# Editing a minibinder against a MazG-domain protein

A glutamate stood out on this target, a charged side chain just ahead of a cluster of helical leucines. The target was an NTP pyrophosphohydrolase MazG putative catalytic core domain-containing protein from Streptomycetaceae, and the design was a 78-residue minibinder. All structures and binding outcomes here were computed, with no affinity measurements behind them.

Target sequence: MTLNTGIGEDTWATIERLKDWLDAKDNATPGEARLLRLLKIQEEVGEVAQAAMGAMNANPRKGHSHTWDDVQNELCDVILSSMVALATITPDAAKRFQERLDAVAERSLA

Starting binder: SKEREFLRRLAKEMYEANPKLRRLFAAMGLDEDSLYSILRIQASHQGVDFDSPDQAASFARRARRRFGILADAHAASQ

Co-folded model of the target and the binder:
């Protein structure tokens, strides 16, 4: 059974282009790039939390500082930064992700 | 440059003040220069204007917090 929830090759090709662009721009050693890109994931997760708190309107005097659209954007950034980090660690990022997705789906959906 | 001087000082301060951070970096084969490089790249990605004292200070606070969390997690796993 082929699961219809996988990420397509066009998406991974774009992620590889983004990683190559970062490699050229950052001029970081491999060790620095790995840590930098893992830390980016941590940063984006923090932004999700901030956006969620703002969208829930914890401050009646000032209203909403964020929208649920902001939360969606930050979630996308978590996904994108994770994909870039995986592509930094392995030349086979798409394959590794698909194998992990298939394994989780087999355990949870079977 | 003003940015370079700020970030070099920040990296030096962070590296010297936090033994847990030094141990984390050593475990990864990284050093103070690596911390500077990472901070420079992060500041560039975030579009920090180092002519704005508020933006520079905000960047420094975020950097100290994030590396502090990471260093604490590493220490707890030892």
């Amino acid at each position: 059974m082929t699961l219809n929830t996988g990420i397509g090759e066009d998406t991974w090709a774009t992620i590889e282009r983004l990683k190559d662009w970062l490699d050229a721009k950052d001029n970081a050693t491999p060790g620095e790039a790995r840590l930098l890109r893992l830390l980016k994931i941590q940063e984006e997760v923090g932004e999700v939390a901030q956006a969620a708190m703002g969208a829930m309107n914890a401050n009646p005097r000032k209203g909403h500082s964020h929208t649920w659209d902001d939360v969606q954007n930050e979630l996308c950034d978590v996904i994108l930064s994770s994909m870039v980090a995986l592509a930094t660690i392995t030349p086979d990022a798409a394959k590794r992700f698909q194998e992990r997705l298939d394994a989780v789906a087999e355990r949870s959906l079977a | 440059s003003k940015e370079r001087e700020f970030l070099r000082r920040l990296a030096k301060e962070m590296y010297e003040a936090n033994p847990k951070l030094r141990r984390l970096f050593a475990a990864m084969g990284l050093d103070e220069d690596s911390l500077y490089s990472i901070l420079r790249i992060q500041a560039s990605h975030q579009g920090v204007d180092f002519d704005s004292p508020d933006q520079a200070a905000s960047f420094a606070r975020r950097a100290r917090r994030r590396f502090g969390i990471l260093a604490d997690a590493h220490a707890a796993s030892q």

That glutamate, target Glu32, initially met Ser34 and Ile38 on the binder's third helix. Binder helices 2, 3 and 4 together covered target Leu35, Leu36 and Leu39. Each step made one edit to the best binder so far, called the reference.

## 1. Gln42→Phe

With Gln42→Phe in binder helix 3, predicted binding was weaker than for the starting design. The glutamine had rested against target Leu36, whereas the phenylalanine variant could not be placed reliably. An aromatic ring can suit a leucine surface, but this one may have been too bulky and rigid for the space.

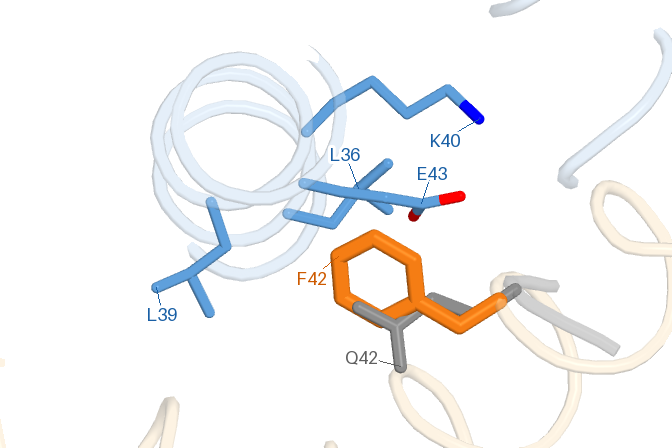
Gln42→Phe, with the old side chain gray, the new one orange, and target Leu36, Leu39, Lys40 and Glu43 blue. Here and below, any dashes link polar atoms that lie close in one sampled model; the discussion ignores those that don't recur across predictions.

## 2. Gln46→Val

Gln46→Val, further along helix 3, left predicted affinity about the same. The glutamine had only grazed target Glu43, and valine made no lasting contact, so there was apparently little to lose. The starting design remained the reference.

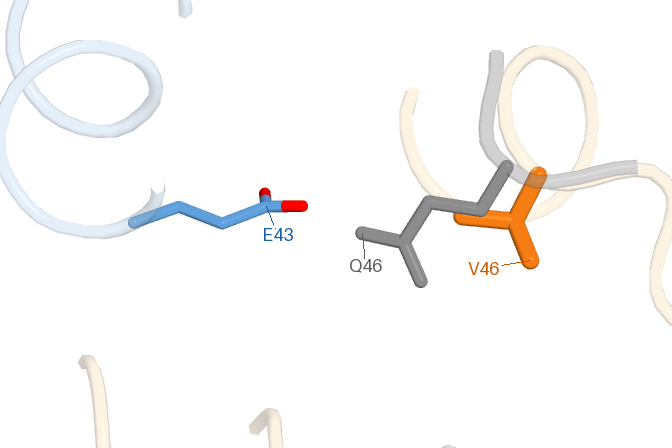
Gln46→Val beside target Glu43.

## 3. Arg66→Lys

Predicted binding was essentially unchanged by Arg66→Lys in helix 4. Arginine had lain against target Glu43, while lysine leaned on target Leu39. Both side chains carry a positive charge on a flexible hydrocarbon stem, and one contact may have made up for the other.

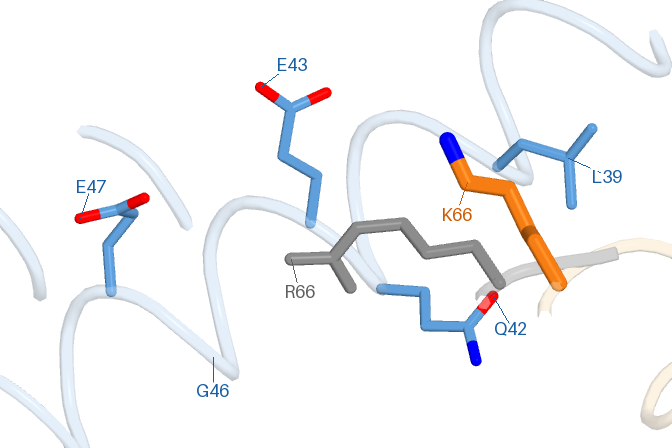
Arg66→Lys with target Leu39, Gln42, Glu43, Gly46 and Glu47.

## 4. Gln42→Val

The Gln42→Val variant was expected to bind about as well as the reference. Valine traded the glutamine's packing against target Leu36 for glancing contacts with Leu36 and Leu39. Taken with the phenylalanine result, this suggested that the position accepted a small nonpolar group more readily than a large one.

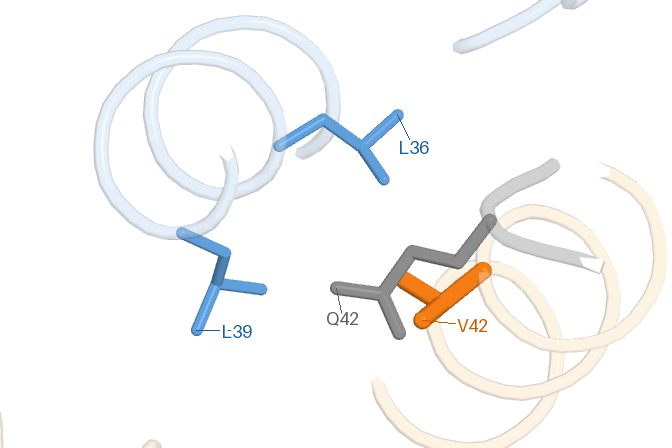
Gln42→Val near target Leu36 and Leu39.

## 5. Leu30→Pro

Predicted affinity held steady after Leu30→Pro, in the loop between binder helices 2 and 3. Leucine had sat against target Gly31, and proline kept no regular contact. The leucine's contact thus seemed dispensable, and the loop apparently tolerated proline's restricted backbone.

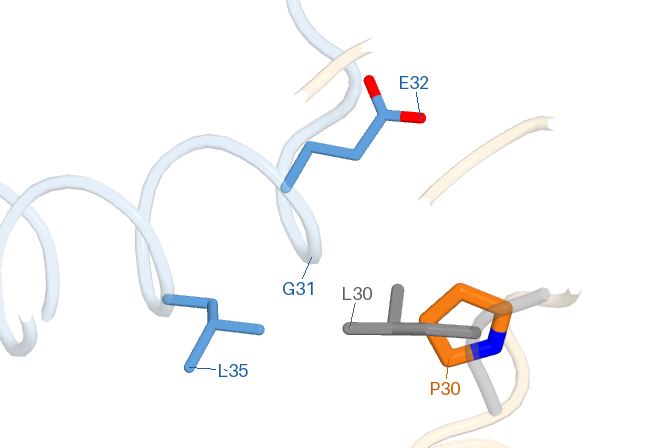
Leu30→Pro alongside target Gly31, Glu32 and Leu35.

## 6. Ile38→Tyr

Ile38→Tyr in helix 3 made predicted binding far weaker. Isoleucine had nestled among target Glu32, Leu35 and Leu36, and with tyrosine no dependable bound arrangement emerged. A long aromatic side chain with a polar tip probably could not fit where a compact, branched one had met the leucines.

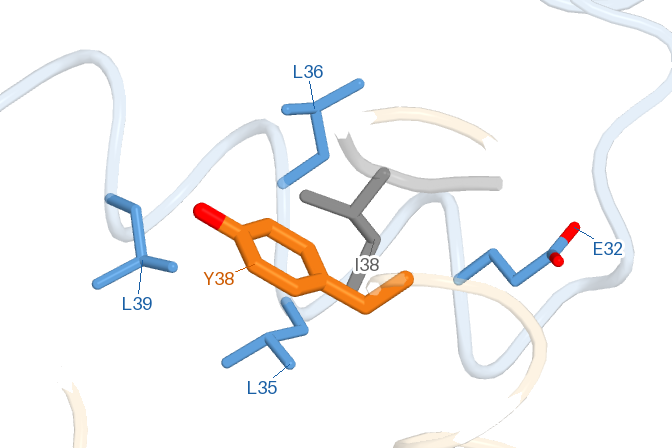
Ile38→Tyr with target Glu32, Leu35, Leu36 and Leu39.

## 7. Ile41→Ser

After Ile41→Ser, about a turn further along helix 3, predicted affinity fell sharply. Isoleucine had spanned target Asp26, Ala28 and Leu36, but the serine variant's position on the target was uncertain. Being small and polar, serine probably left that surface uncovered and gave up the benefit of burying nonpolar atoms.

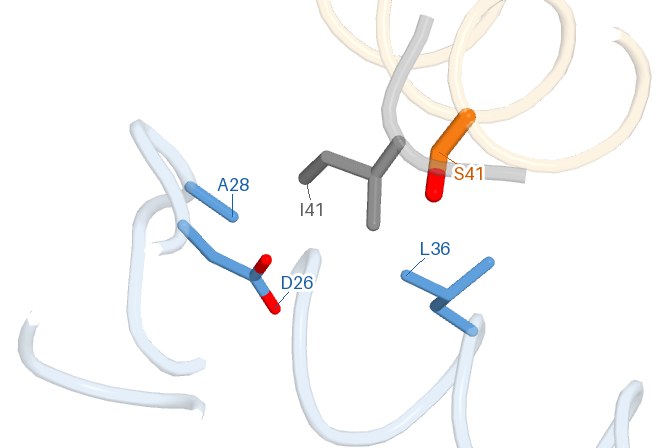
Ile41→Ser beside target Asp26, Ala28 and Leu36.

## 8. Arg40→His

Arg40→His in helix 3 made no appreciable difference to predicted binding. Arginine had donated a hydrogen bond to the backbone of target Asp26, while the shorter histidine found no consistent partner. That bond may have been worth little, since water can satisfy an accessible backbone carbonyl too.

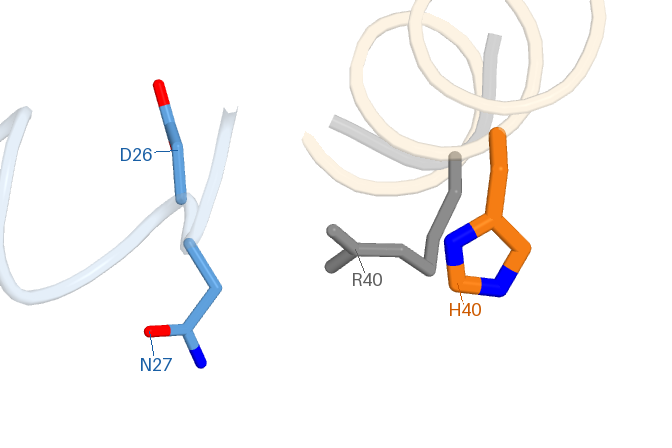
Arg40→His near target Asp26 and Asn27.

## 9. Arg40→Lys

With Arg40→Lys, predicted affinity again matched the reference. Lysine preserved the positive charge but lost the hydrogen bond to target Asp26 and settled on nothing else. The two replacements together implied that the interface did not depend on this arginine.

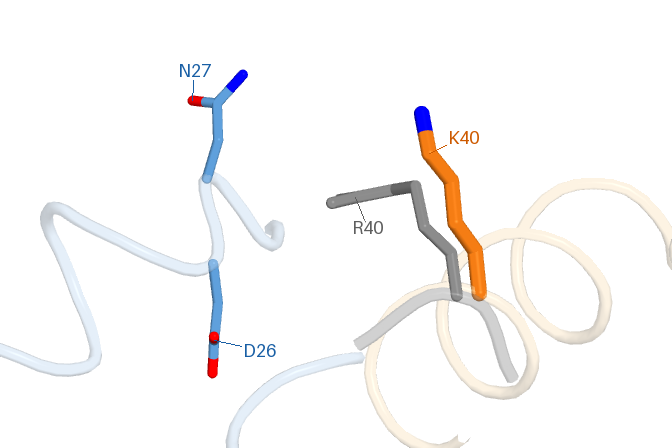
Arg40→Lys with target Asp26 and Asn27.

## 10. Asp33→His

Asp33→His, early in helix 3, left predicted binding much as it was. Aspartate had only brushed target Glu32, and histidine made no persistent contact. Removing a negative charge near a glutamate can relieve repulsion, but any such effect here appeared too small to matter.

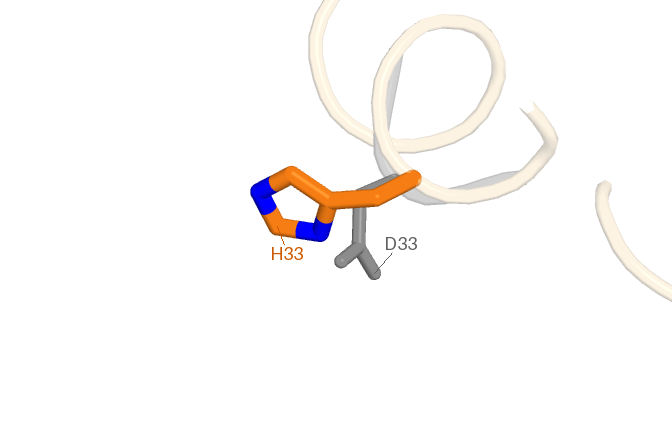
Asp33→His, with no target residue close enough to be drawn.

## 11. Leu30→Trp

The Leu30→Trp variant was expected to be a much weaker binder. The loop leucine had touched target Gly31, and tryptophan left the complex without a trustworthy placement. Because proline had shed the same contact harmlessly, crowding by the large indole ring was the likelier cause. Glycine lets a partner approach closely, which may have left little spare room.

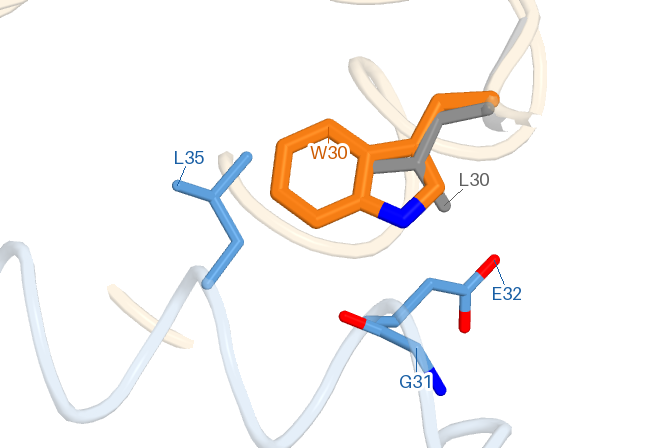
Leu30→Trp laid onto the reference's pose, with target Gly31, Glu32 and Leu35.

## 12. His45→Ser

Predicted affinity stayed level with His45→Ser in helix 3. Histidine had hydrogen-bonded to target Lys25 and Asp26, whereas serine just reached target Lys40. As with binder Arg40, these polar contacts may have done little more than repay the cost of displacing water.

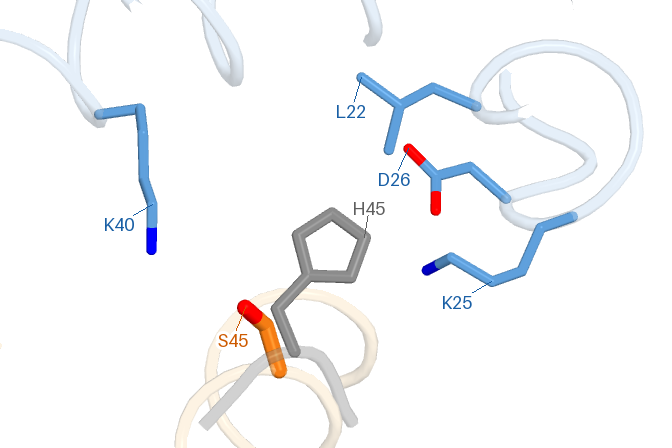
His45→Ser among target Leu22, Lys25, Asp26 and Lys40.

## 13. Ser37→Arg

Ser37→Arg in helix 3 gave about the same predicted binding. Serine had hardly met target Glu32, while arginine lay against it and formed a salt bridge. Binder Leu30 also gained contact with target Glu32, and binder Gln46 with target Glu43. The cost of ordering and desolvating a long, charged side chain may have cancelled these additions. The starting design was still the reference.

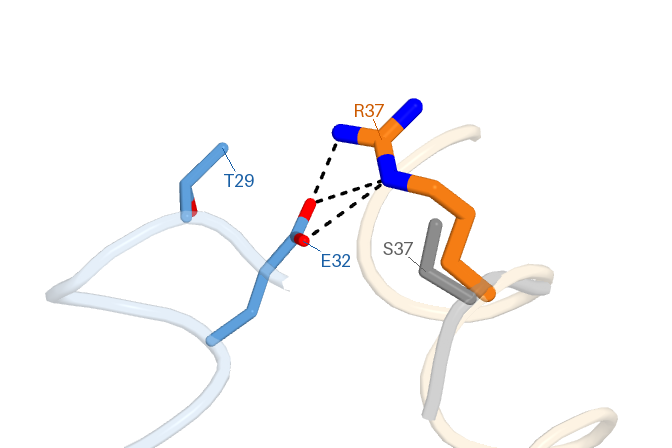
Ser37→Arg beside target Thr29 and Glu32.

## 14. Ile38→Glu

With Ile38→Glu, predicted affinity fell steeply. In place of isoleucine's fit against target Glu32, Leu35 and Leu36, there was no credible docked structure. Glutamate would presumably have buried a charge against the leucines, close to another negative charge. Together with the tyrosine result, this pointed to a need for both compact shape and nonpolar character.

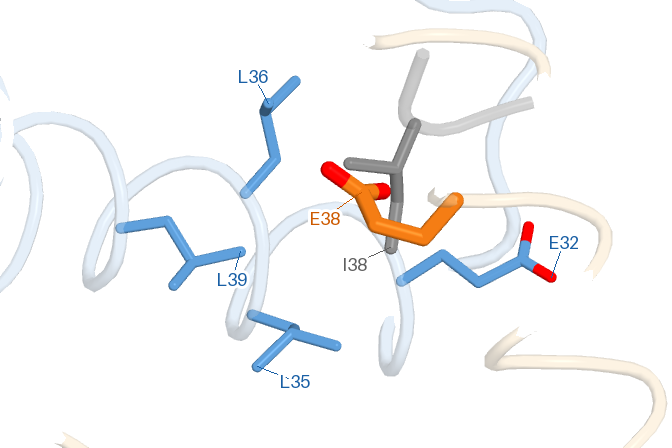
Ile38→Glu with target Glu32, Leu35, Leu36 and Leu39.

## 15. Ser37→Asn

Ser37→Asn made predicted binding stronger, and the variant became the reference. Where serine had skimmed target Glu32, asparagine packed against it, hydrogen-bonded to it and also bonded to the backbone of target Asn27. A short amide may have reached these partners better than serine, at a lower cost in flexibility and hydration than arginine.

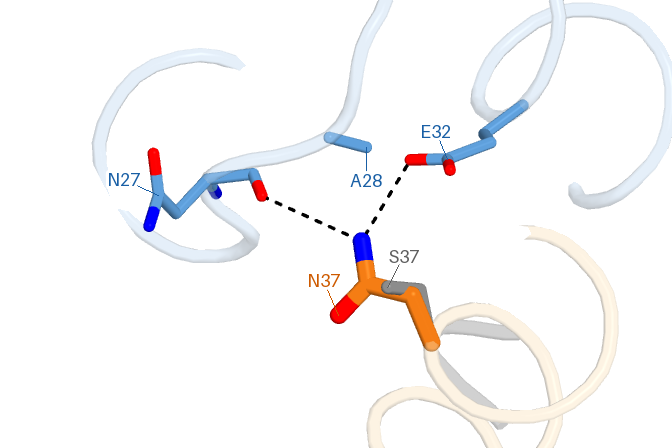
Ser37→Asn near target Asn27, Ala28 and Glu32.

## 16. Met28→Gln

When Met28→Gln was added in helix 2, predicted affinity rose, and the reference now carried Met28→Gln/Ser37→Asn. Methionine had rested on target Leu35, while glutamine had no stable contact with the target. The contacts did not explain the gain, although a polar side chain may have suited a partly exposed position.

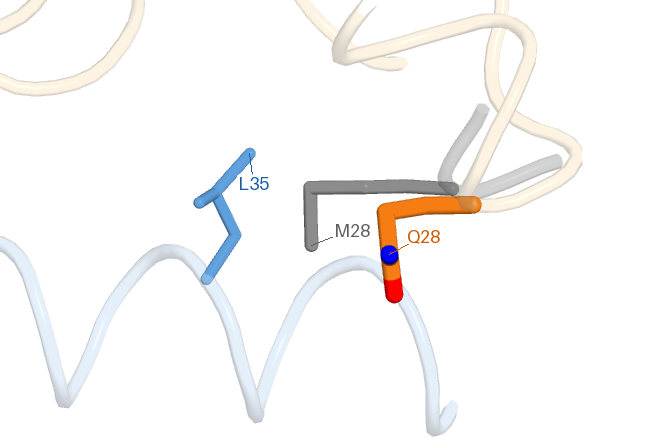
Met28→Gln beside target Leu35.

## 17. Phe67→Leu

Adding Phe67→Leu in helix 4 gave what was expected to be a stronger binder, and the edit was kept. Both side chains packed against target Leu39. Elsewhere, binder Asn37 and Arg40 lost their hydrogen bonds to the backbones of target Asn27 and Asp26, respectively, and binder Gln42 no longer packed against target Leu36. The smaller leucine may have let the helices settle differently, but the contacts alone did not account for the improvement.

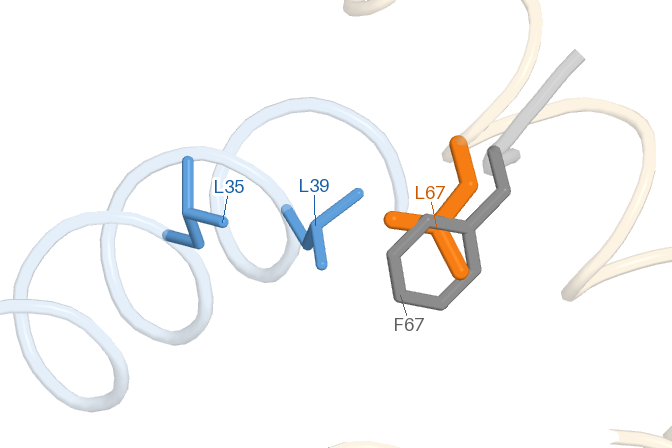
Phe67→Leu with target Leu35 and Leu39.

## The final design

The best design in the series carried Met28→Gln/Ser37→Asn/Phe67→Leu. Its predicted binding was far stronger than that of the start, and its interface was modelled with confidence.

Final binder: SKEREFLRRLAKEMYEANPKLRRLFAAQGLDEDSLYNILRIQASHQGVDFDSPDQAASFARRARRRLGILADAHAASQ

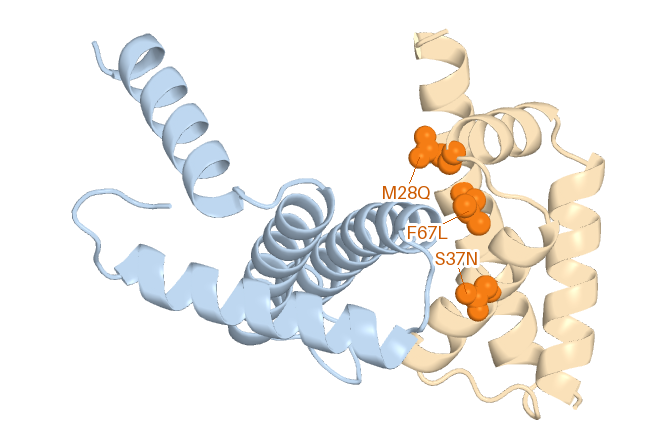
The whole final complex, with the target pale blue, the binder pale orange and side chains that differ from the start as orange spheres.

## What this target wants from a binder

The predictions favored compact nonpolar side chains over the target's leucines. Binder Ile38, against target Glu32, Leu35 and Leu36, and binder Ile41, against target Asp26 and Leu36, appeared to carry the interface. At binder position 67, leucine was preferred to phenylalanine for covering target Leu39. Binder Phe25 and Leu70 completed the patch, though neither was edited.

Around that patch, the predictions favored neutral amides: asparagine at binder position 37, hydrogen-bonded to target Glu32, and glutamine at binder position 28. In the final model, binder His45, Gln46 and Arg66 bonded to target Asp26, Glu43 and Gln42, respectively, the last through the binder's backbone. Replacements at those binder positions, and at 33 and 40, had nevertheless made little difference to the starting design.

The changes to avoid, according to the predictions, were large aromatic rings at binder positions 30, 38 and 42, a negative charge at 38, and a small polar side chain at 41.